# Fitting a minibinder to a Clp R domain

A phenylalanine juts from a helix at the centre of this site, flanked by more aromatic rings and several arginines. It belongs to our target, a Clp R domain-containing protein from an Acidobacteriota bacterium.

Target sequence: MFDQFTERARRVIFFARFEASKTGCHAISTEHLLLGLMRENMYLLQEFPPDSDLAAIMSELFSQPPAEPVPTSVDIPLTESARRVLQQSAHERYSLKHDLVTSGHLLLGILGEEESGACAVLKRYGVQREQVMTRMPDSSQEQGPPNPDIALDFLS

Starting minibinder: MSEEERRREGLSPEERLWRDAMEAFERFAEAHPGDPDYPKLIPPELSRKLLEALDAWLRRFWR

In silico complex, binder last:
Amino acid sequence: MFDQFTERARRVIFFARFEASKTGCHAISTEHLLLGLMRENMYLLQEFPPDSDLAAIMSELFSQPPAEPVPTSVDIPLTESARRVLQQSAHERYSLKHDLVTSGHLLLGILGEEESGACAVLKRYGVQREQVMTRMPDSSQEQGPPNPDIALDFLS
Amino acid sequence: MSEEERRREGLSPEERLWRDAMEAFERFAEAHPGDPDYPKLIPPELSRKLLEALDAWLRRFWR
């Protein structure tokens, strides 16, 4: 399944789990997936109403008081709704006859989980399927590393 | 921790990949506190490590 996700889409999922761990959450929610999406591809969201609401959303998502961080060795599963978001993202790729699941398809998956907290945030932002469809990245735009030139020394 | 210590802790290969990736990324994130663009700064080798660990982890939960 995840061989059909772009590198950027997979990094979104990694960031979601990382943020859940750091904030003491024992399950990856749809809000964590949205946060990961915002970290990886904020441009997909930036041109829906300008700018100030994104800053407010990020502040709200980070302002919840964390419980003690979950240790890195502990598995953190997806919530049922977050799992459905990933399944819906794969369905969107299939229905649209696209080659790979991109960060745009993840956003469509969140919008399809209508009762989730992440979808509620997107609706407050005025994000609609039509707008996502016009801005979806091509799968080739979502492969490869971020910027290769900046911090190779962090791996040692 | 050496590779031998990690194996002797009883972690599966997937769990070791995940722990190593999380620790590496945590060090990277600590070097960029509060930078909203830090995902663009992830070195290619770290990105590859994160993706390898993620792929191994997702195979256990995705059916």
């Amino acid at each position: 399944m995840f061989d059909q996700f772009t590198e950027r889409a997979r990094r979104v999922i990694f960031f979601a789990r990382f943020e859940a761990s750091k904030t003491g959450c024992h399950a990856i929610s749809t809000e964590h997936l949205l946060l990961g999406l915002m970290r990886e591809n904020m441009y997909l969201l930036q041109e829906f109403p300008p700018d100030s609401d994104l800053a407010a959303i990020m502040s709200e998502l980070f302002s919840q008081p964390p419980a003690e961080p979950v240790p890195t060795s502990v598995d953190i599963p997806l919530t049922e709704s977050a799992r459905r978001v990933l399944q819906q993202s794969a369905h969107e790729r299939y229905s649209l006859k696209h080659d790979l699941v991109t960060s745009g398809h993840l956003l469509l998956g969140i919008l399809g989980e209508e009762e989730s907290g992440a979808c509620a945030v997107l609706k407050r932002y005025g994000v609609q399927r039509e707008q996502v469809m016009t801005r979806m990245p091509d799968s080739s735009q979502e492969q490869g590393p971020p910027n290769p030139d900046i911090a190779l020394d962090f791996l040692s | 921790m050496s590779e031998e210590e990690r194996r002797r802790e009883g972690l599966s290969p997937e769990e070791r990949l995940w722990r190593d990736a999380m620790e590496a990324f945590e060090r990277f994130a600590e070097a960029h506190p509060g930078d909203p663009d830090y995902p663009k700064l992830i070195p290619p080798e770290l990105s590859r490590k994160l993706l390898e660990a993620l792929d191994a982890w997702l195979r256990r939960f995705w059916r």

That central residue is the target's Phe14, which the starting binder covers with its second and third helices. Every structure and binding effect here comes from a model's predictions, not from measurement. Each step is compared with the incumbent, the best design so far, and all substitutions are in the binder.

## Lysine in place of Arg19, methionine of Phe25, arginine of Phe28, glutamate of Asp35

Problem: What follows from changing three second-helix residues and one in the next loop?

Solution: The variant comes out behind in the prediction, with no reliable pose. Phe25 lies against the target's Phe14, Phe15 and Phe18, and Phe28 against its Phe154. Losing those rings may matter, though no substitution is tested alone.

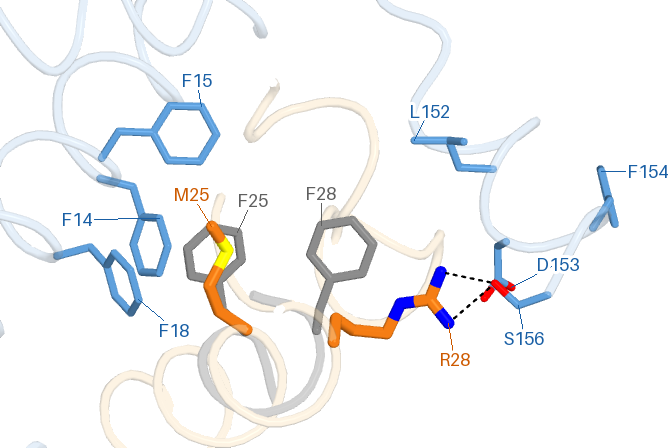
Methionine and arginine in place of Phe25 and Phe28 near target Phe14, Phe15, Phe18 and Phe154, with old side chains gray, new ones orange and the target blue. Dashes in these pictures mark polar contacts in a single prediction; a bond that most other predictions lack is treated as absent in the text.

## Leucine in place of Glu15

Problem: How does an uncharged residue fare early in the second helix?

Solution: Predicted affinity increases. Glu15 sits close to the target's Asp75, whereas leucine packs against it, presumably relieving repulsion between two acids. This becomes the incumbent.

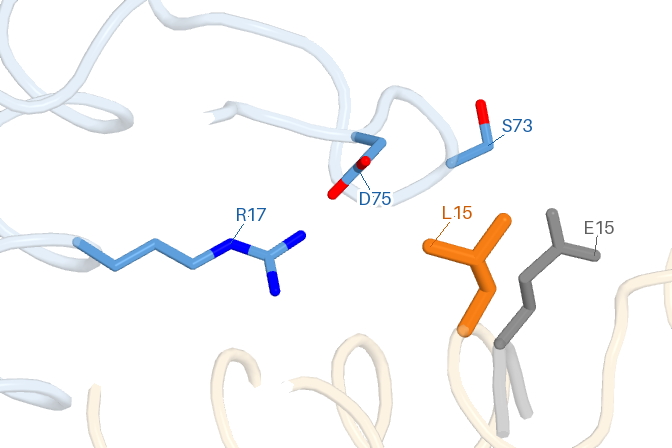
Leucine in place of Glu15, with target Arg17, Ser73 and Asp75.

## Phenylalanine in place of Leu11, glutamate of Leu41, leucine of Trp62, lysine of Arg63

Problem: What happens when both loops and the tail change?

Solution: The design underperforms in silico. Trp62 reaches the target's Met1, Phe2, Leu78, Arg83, Leu86 and Gln87, of which leucine retains only Phe2. Position 11 also leaves target Ser73 and the pose shifts, so the blame may be shared.

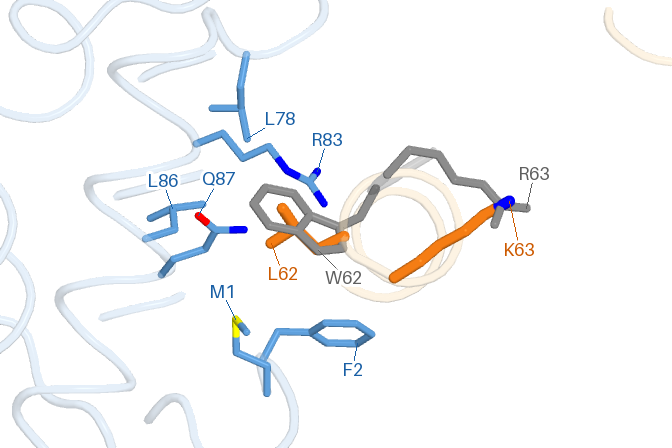
Leucine and lysine in place of Trp62 and Arg63, with target Phe2, Leu78, Arg83 and Leu86.

## Phenylalanine in place of Trp62

Problem: Can a smaller aromatic end the third helix?

Solution: It is much less likely to bind, by the model. The ring touches only the target's Phe5 and Leu86, and binder Leu51 loses target Arg11. In this background, phenylalanine apparently fails to settle where tryptophan does. Trp62 stays.

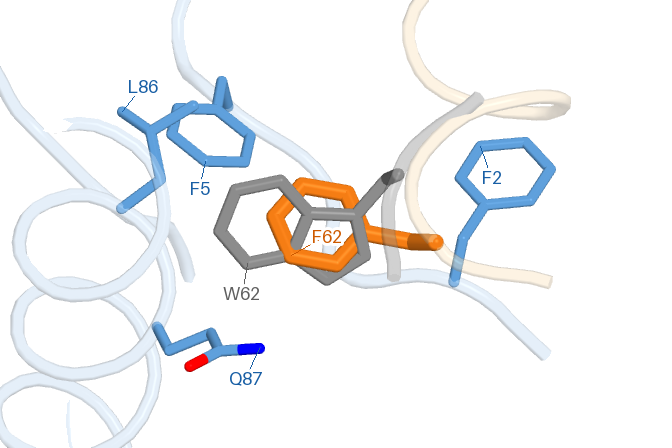
Phenylalanine in place of Trp62 near target Phe2, Phe5 and Leu86, with the old binder overlaid on the new pose.

## Tryptophan in place of Asp37, tyrosine of Leu50, glycine of Leu58, glutamine of Trp62

Problem: How do a loop substitution and three along the third helix combine?

Solution: Predicted affinity decreases sharply, and no dependable pose emerges. In the incumbent, Leu50 covers target Phe14, while Leu58 and Trp62 meet target Phe2. Glycine and glutamine plausibly strip away that hydrophobic cover, and glycine may also loosen the helix.

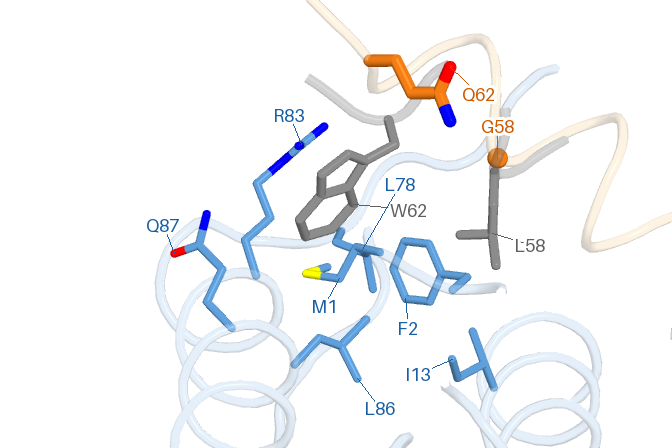
Glutamine and glycine in place of Trp62 and Leu58, overlaid on the earlier pose near target Phe2, Ile13 and Leu86.

## Histidine in place of Trp18

Problem: What does a small polar ring do in the second helix?

Solution: This one comes out behind in the prediction. Tryptophan packs against the target's Phe14 and Arg17. Histidine keeps Arg17 and hydrogen-bonds to it but loses Phe14, suggesting that broad nonpolar contact is worth more here.

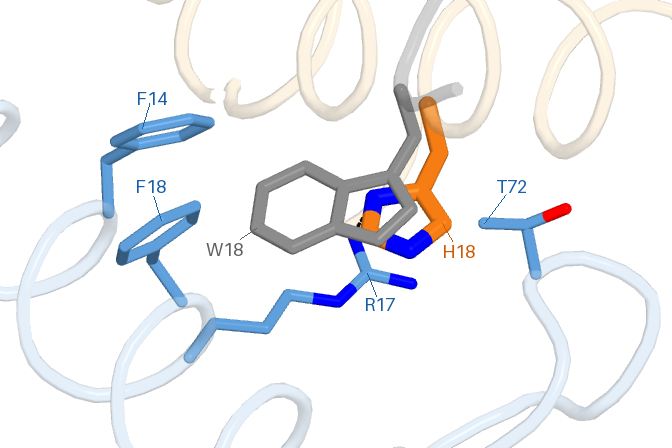
Histidine in place of Trp18, with target Phe14, Arg17 and Phe18.

## Phenylalanine in place of Trp18 and Met22, methionine of Phe28, leucine of Pro39

Problem: Can the second helix and following loop take different hydrophobic residues?

Solution: The model finds binding far less likely and cannot place the binder confidently. Trp18 and Met22 normally meet target Phe14 and Phe18 respectively. Two new rings may fit poorly there, but the cause is unresolved.

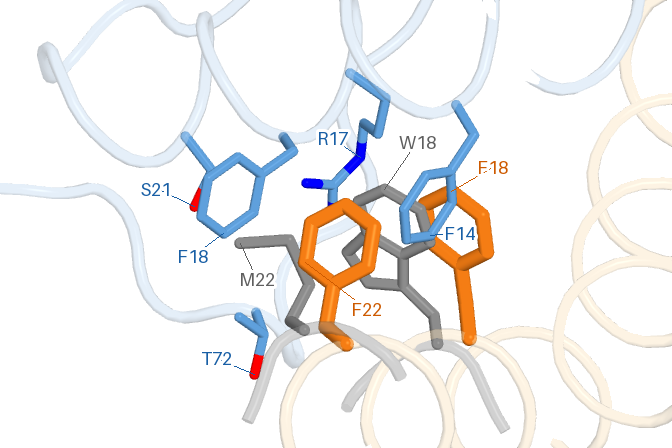
Phenylalanines in place of Trp18 and Met22, with target Phe14, Arg17 and Phe18.

## Arginine in place of Glu26 and Glu45, methionine of Leu54, glutamate of Arg63

Problem: What do three charge reversals and a flexible third-helix residue bring?

Solution: Predicted affinity decreases. Methionine keeps leucine's contacts with target Arg10, Ile13 and Phe14, and the reversed charges have little or no target contact. The pose shifts and Trp62 loses target Arg83, but the contacts offer no clear explanation.

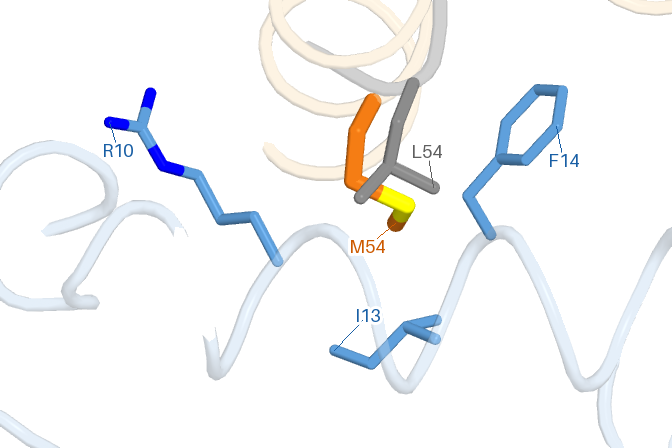
Methionine in place of Leu54, with target Arg10, Ile13 and Phe14.

## Valine in place of Phe25, aspartate of Glu45, lysine of Ser47, phenylalanine of Trp62

Problem: How do substitutions across both main helices fare?

Solution: They underperform heavily in silico, leaving the pose uncertain. Ser47 hydrogen-bonds to target Arg11, which lysine could repel, and valine has less reach than Phe25. The Trp62 substitution is already costly alone on this incumbent.

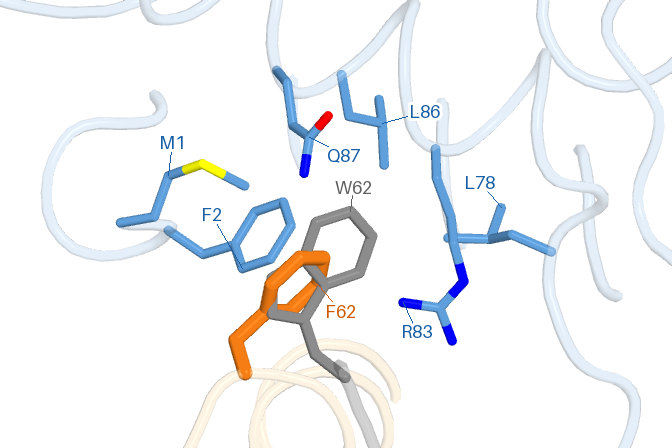
Phenylalanine in place of Trp62, overlaid on the earlier pose near target Phe2, Arg83 and Leu86.

## Phenylalanine in place of Leu11, isoleucine of Phe25, methionine of Leu51, lysine of Leu54

Problem: What if a charge in mid-helix accompanies three hydrophobic swaps?

Solution: The variant comes out far behind in the prediction, in a different pose. Lys54 forms a salt bridge with target Glu7 but sits near target Arg10, a like charge. Position 25 abandons the target's phenylalanines for its Ala151, and Met51 only grazes the target. One salt bridge seems poor compensation for that packing.

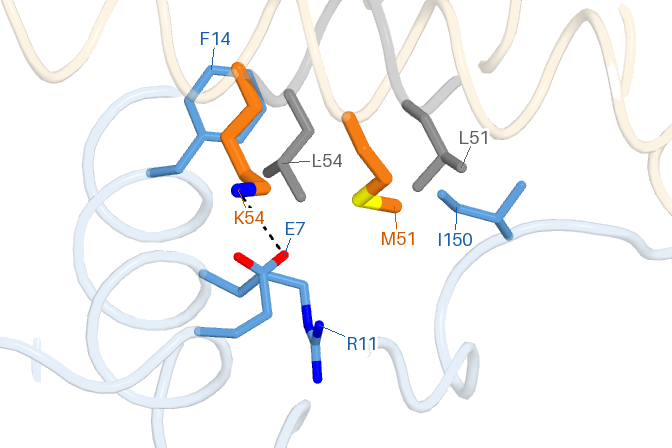
Lysine and methionine in place of Leu54 and Leu51 near target Glu7, Arg11 and Phe14, with the old binder overlaid on the new pose.

## Serine in place of Arg7, valine of Met22, histidine of Lys40, tyrosine of Trp57

Problem: What comes of smaller residues in all three helices, plus a loop change?

Solution: Predicted affinity increases greatly, making this the incumbent. Tyr57 retains packing on target Arg17 and Ile28, and trades tryptophan's hydrogen bond to target Asp75 for bonds to the backbone of target Ile76 and Leu78. Its hydroxyl looks well suited to that loop.

Val22 keeps target Phe18 and adds Thr72, while binder Glu14 gains a salt bridge with target Arg17 despite nearing Asp75. Positions 7 and 40 make no lasting contact. No single substitution can claim the gain.

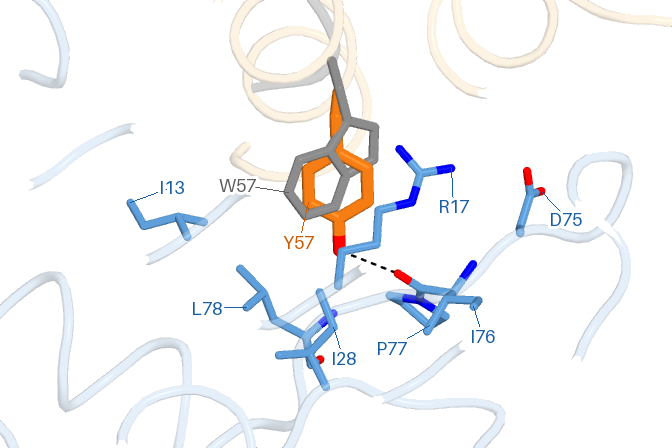
Tyrosine in place of Trp57, with target Arg17, Ile28, Ile76 and Leu78.

## Alanine in place of Leu41 and Leu51, asparagine of Leu50, phenylalanine of Leu54

Problem: How much do these loop and third-helix leucines matter?

Solution: Binding becomes much less likely, by the model, which finds no convincing pose. Leu50, Leu51 and Leu54 together cover the target helix from Glu7 to Phe15. Smaller, polar and bulkier replacements probably disrupt that fit.

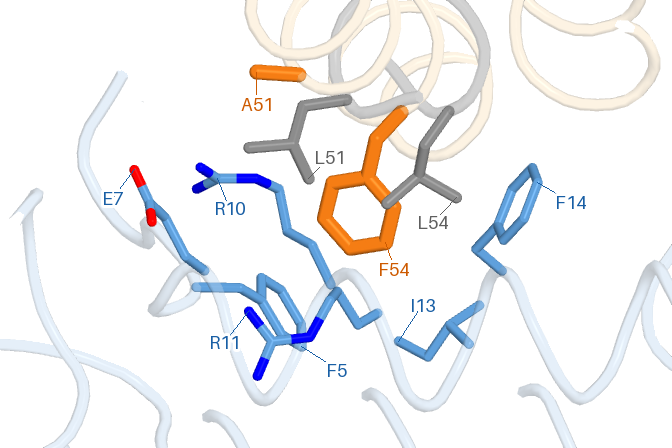
Phenylalanine and alanine in place of Leu54 and Leu51, with target Arg10, Arg11, Ile13 and Phe14.

## Tryptophan in place of Leu15, phenylalanine of Ala21 and Ile42, valine of Leu51

Problem: What do three added aromatics and a shorter third-helix residue do?

Solution: The design underperforms badly in silico, without a trustworthy pose. Leu15, Ala21 and Ile42 already touch target Ser73, Phe14 and Phe15 respectively, so crowding is a plausible cause.

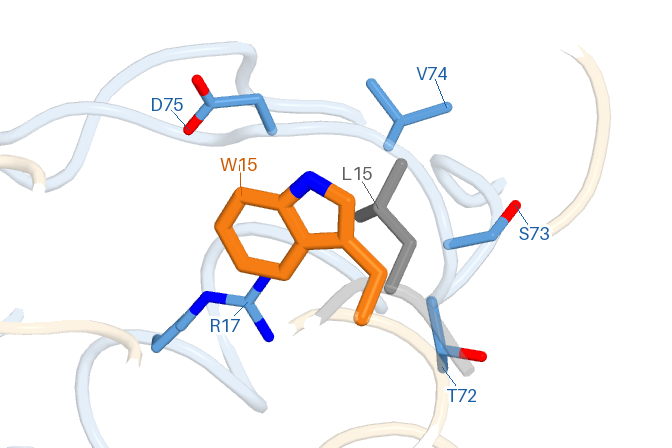
Tryptophan in place of Leu15, with target Arg17, Ser73 and Asp75.

## Aspartate in place of Ser47

Problem: Does an acid suit the start of the third helix?

Solution: Predicted affinity decreases. Serine's hydrogen bond to target Arg11 becomes a salt bridge, but aspartate also lies near target Glu7. That repulsion, and the cost of shedding water from a charge, may outweigh the attraction.

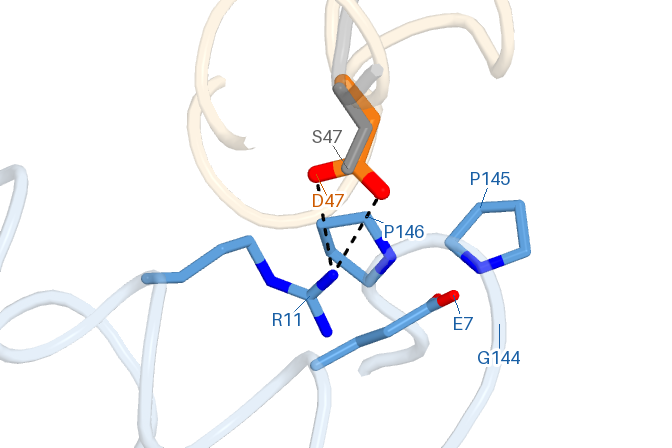
Aspartate in place of Ser47, with target Glu7, Arg11 and Pro146.

## Proline in place of Leu41, valine of Leu54, glutamine of Phe61, phenylalanine of Trp62

Problem: What happens when the third helix slims down and a loop stiffens?

Solution: The variant comes out ahead in the prediction and becomes the incumbent. In a shifted pose, Gln61 adds a hydrogen bond to the backbone of target Leu78, Val54 preserves leucine's contacts, and Pro41 hardly meets the target. Phe62 keeps all of tryptophan's partners except target Met1. Since that substitution fares poorly alone earlier, its fit seems to depend on the surrounding residues.

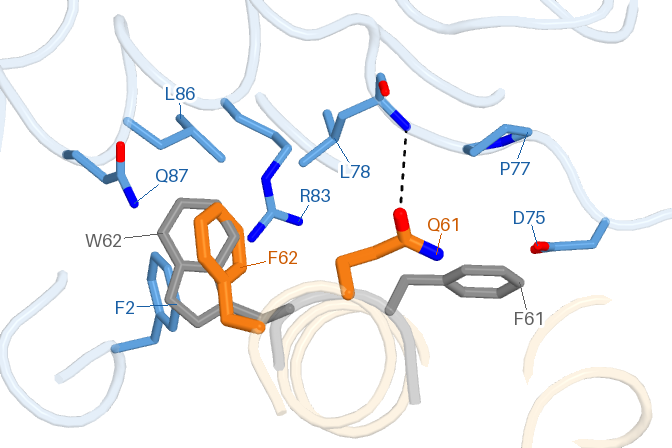
Phenylalanine and glutamine in place of Trp62 and Phe61, with target Phe2, Pro77, Leu78 and Arg83.

## Phenylalanine in place of Trp18

Problem: Can a single nonpolar ring serve in the second helix?

Solution: It is less likely to bind, by the model. Phenylalanine retains target Phe14, Arg17 and Thr72 but loses target Phe18. As with histidine, a smaller ring apparently spans too little of the aromatic surface.

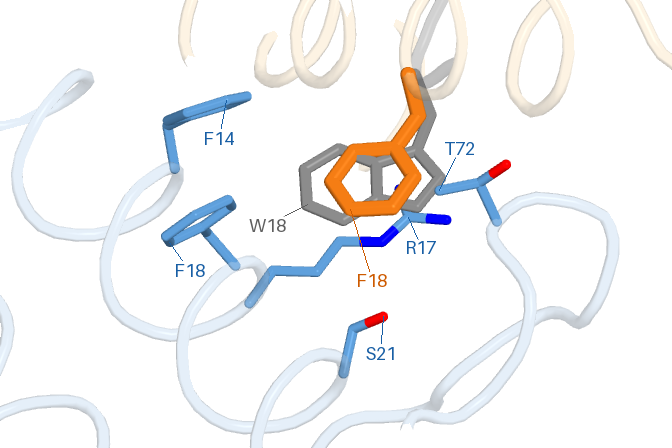
Phenylalanine in place of Trp18, with target Phe14, Arg17, Phe18 and Thr72.

## Glutamate in place of Arg19, leucine of Ala21 and Phe62, tyrosine of Asp55

Problem: How do two substitutions in each main helix play out?

Solution: Predicted affinity decreases steeply. Tyr55 gives up the salt bridge with target Arg10, and Leu62 holds only target Arg83 and Leu86. Positions 19 and 21 keep their partners, but the pose shifts and Val54 leaves target Phe14. Several losses probably add up.

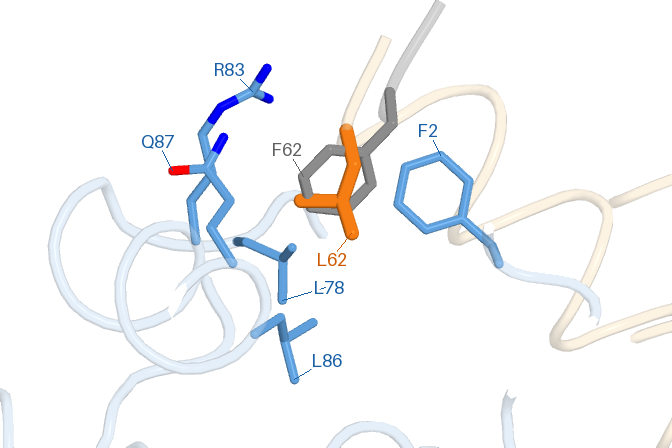
Leucine in place of Phe62, with target Phe2, Leu78, Arg83 and Leu86.

## Lysine in place of Glu14, isoleucine of Leu15, glutamine of Arg19, glutamate of Tyr57

Problem: What follows from rearranging charges on both main helices?

Solution: The design comes out far behind in the prediction. Lys14 swaps a salt bridge with target Arg17 for one with Asp75, Ile15 touches target Ser73, and Gln19 hydrogen-bonds to target Thr72. Glu57 forfeits tyrosine's packing and backbone bonds and puts an acid near target Asp75, the likeliest culprit in this shifted pose.

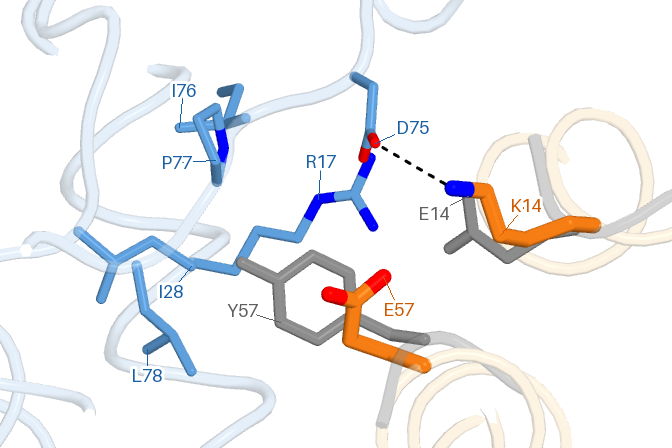
Glutamate and lysine in place of Tyr57 and Glu14, with target Arg17, Asp75, Ile76 and Leu78.

## Proline in place of Asp37

Problem: Does a rigid residue matter between the main helices?

Solution: Predicted affinity is essentially unchanged. Proline touches target Arg39 where aspartate has no lasting contact, but this peripheral addition seems to count for little. The incumbent stays.

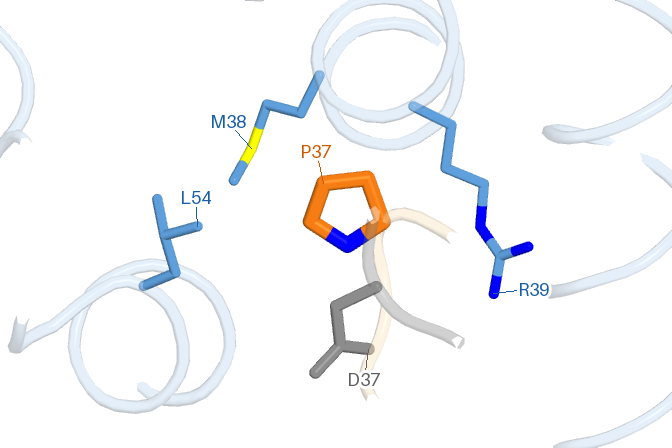
Proline in place of Asp37, with target Met38 and Arg39.

## What this target wants from a binder

The best design carries Ser7, Leu15, Val22, His40, Pro41, Val54, Tyr57, Gln61 and Phe62. It far outperforms the start in silico, with a confidently predicted interface.

Final sequence: MSEEERSREGLSPELRLWRDAVEAFERFAEAHPGDPDYPHPIPPELSRKLLEAVDAYLRRQFR

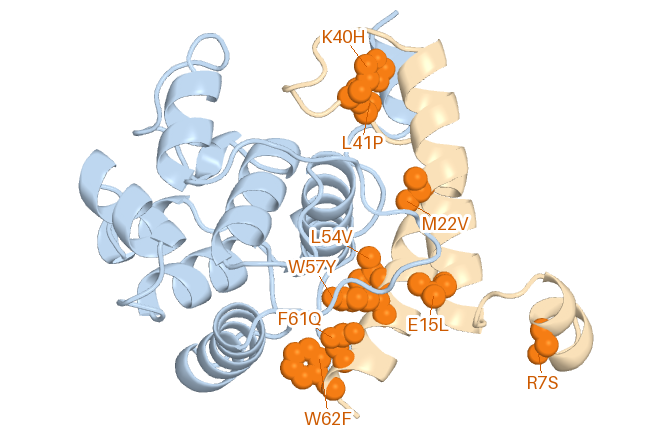
The final complex, with the target pale blue, the binder pale orange and side chains that differ from the start as orange spheres.

The predictions favor hydrophobic cover over the target's Phe14, Phe15 and Phe18: large rings at binder Trp18 and Phe25, compact Ala21 and Val22, and aliphatic residues at 42, 50, 51 and 54. Leu58 and an aromatic at 62 cover target Phe2, with the choice of ring depending on context.

At the polar edges, they favor Tyr57 and Gln61 bonding to the target's loop backbone, Asp55 paired with target Arg10, and neutral Ser47 beside target Arg11. Much of this evidence comes from grouped substitutions.

They disfavor smaller rings at 18, leucine at 62, a charge at 47 or 54, and acids at 15 or 57 near target Asp75. Here a new salt bridge seems no substitute for good packing.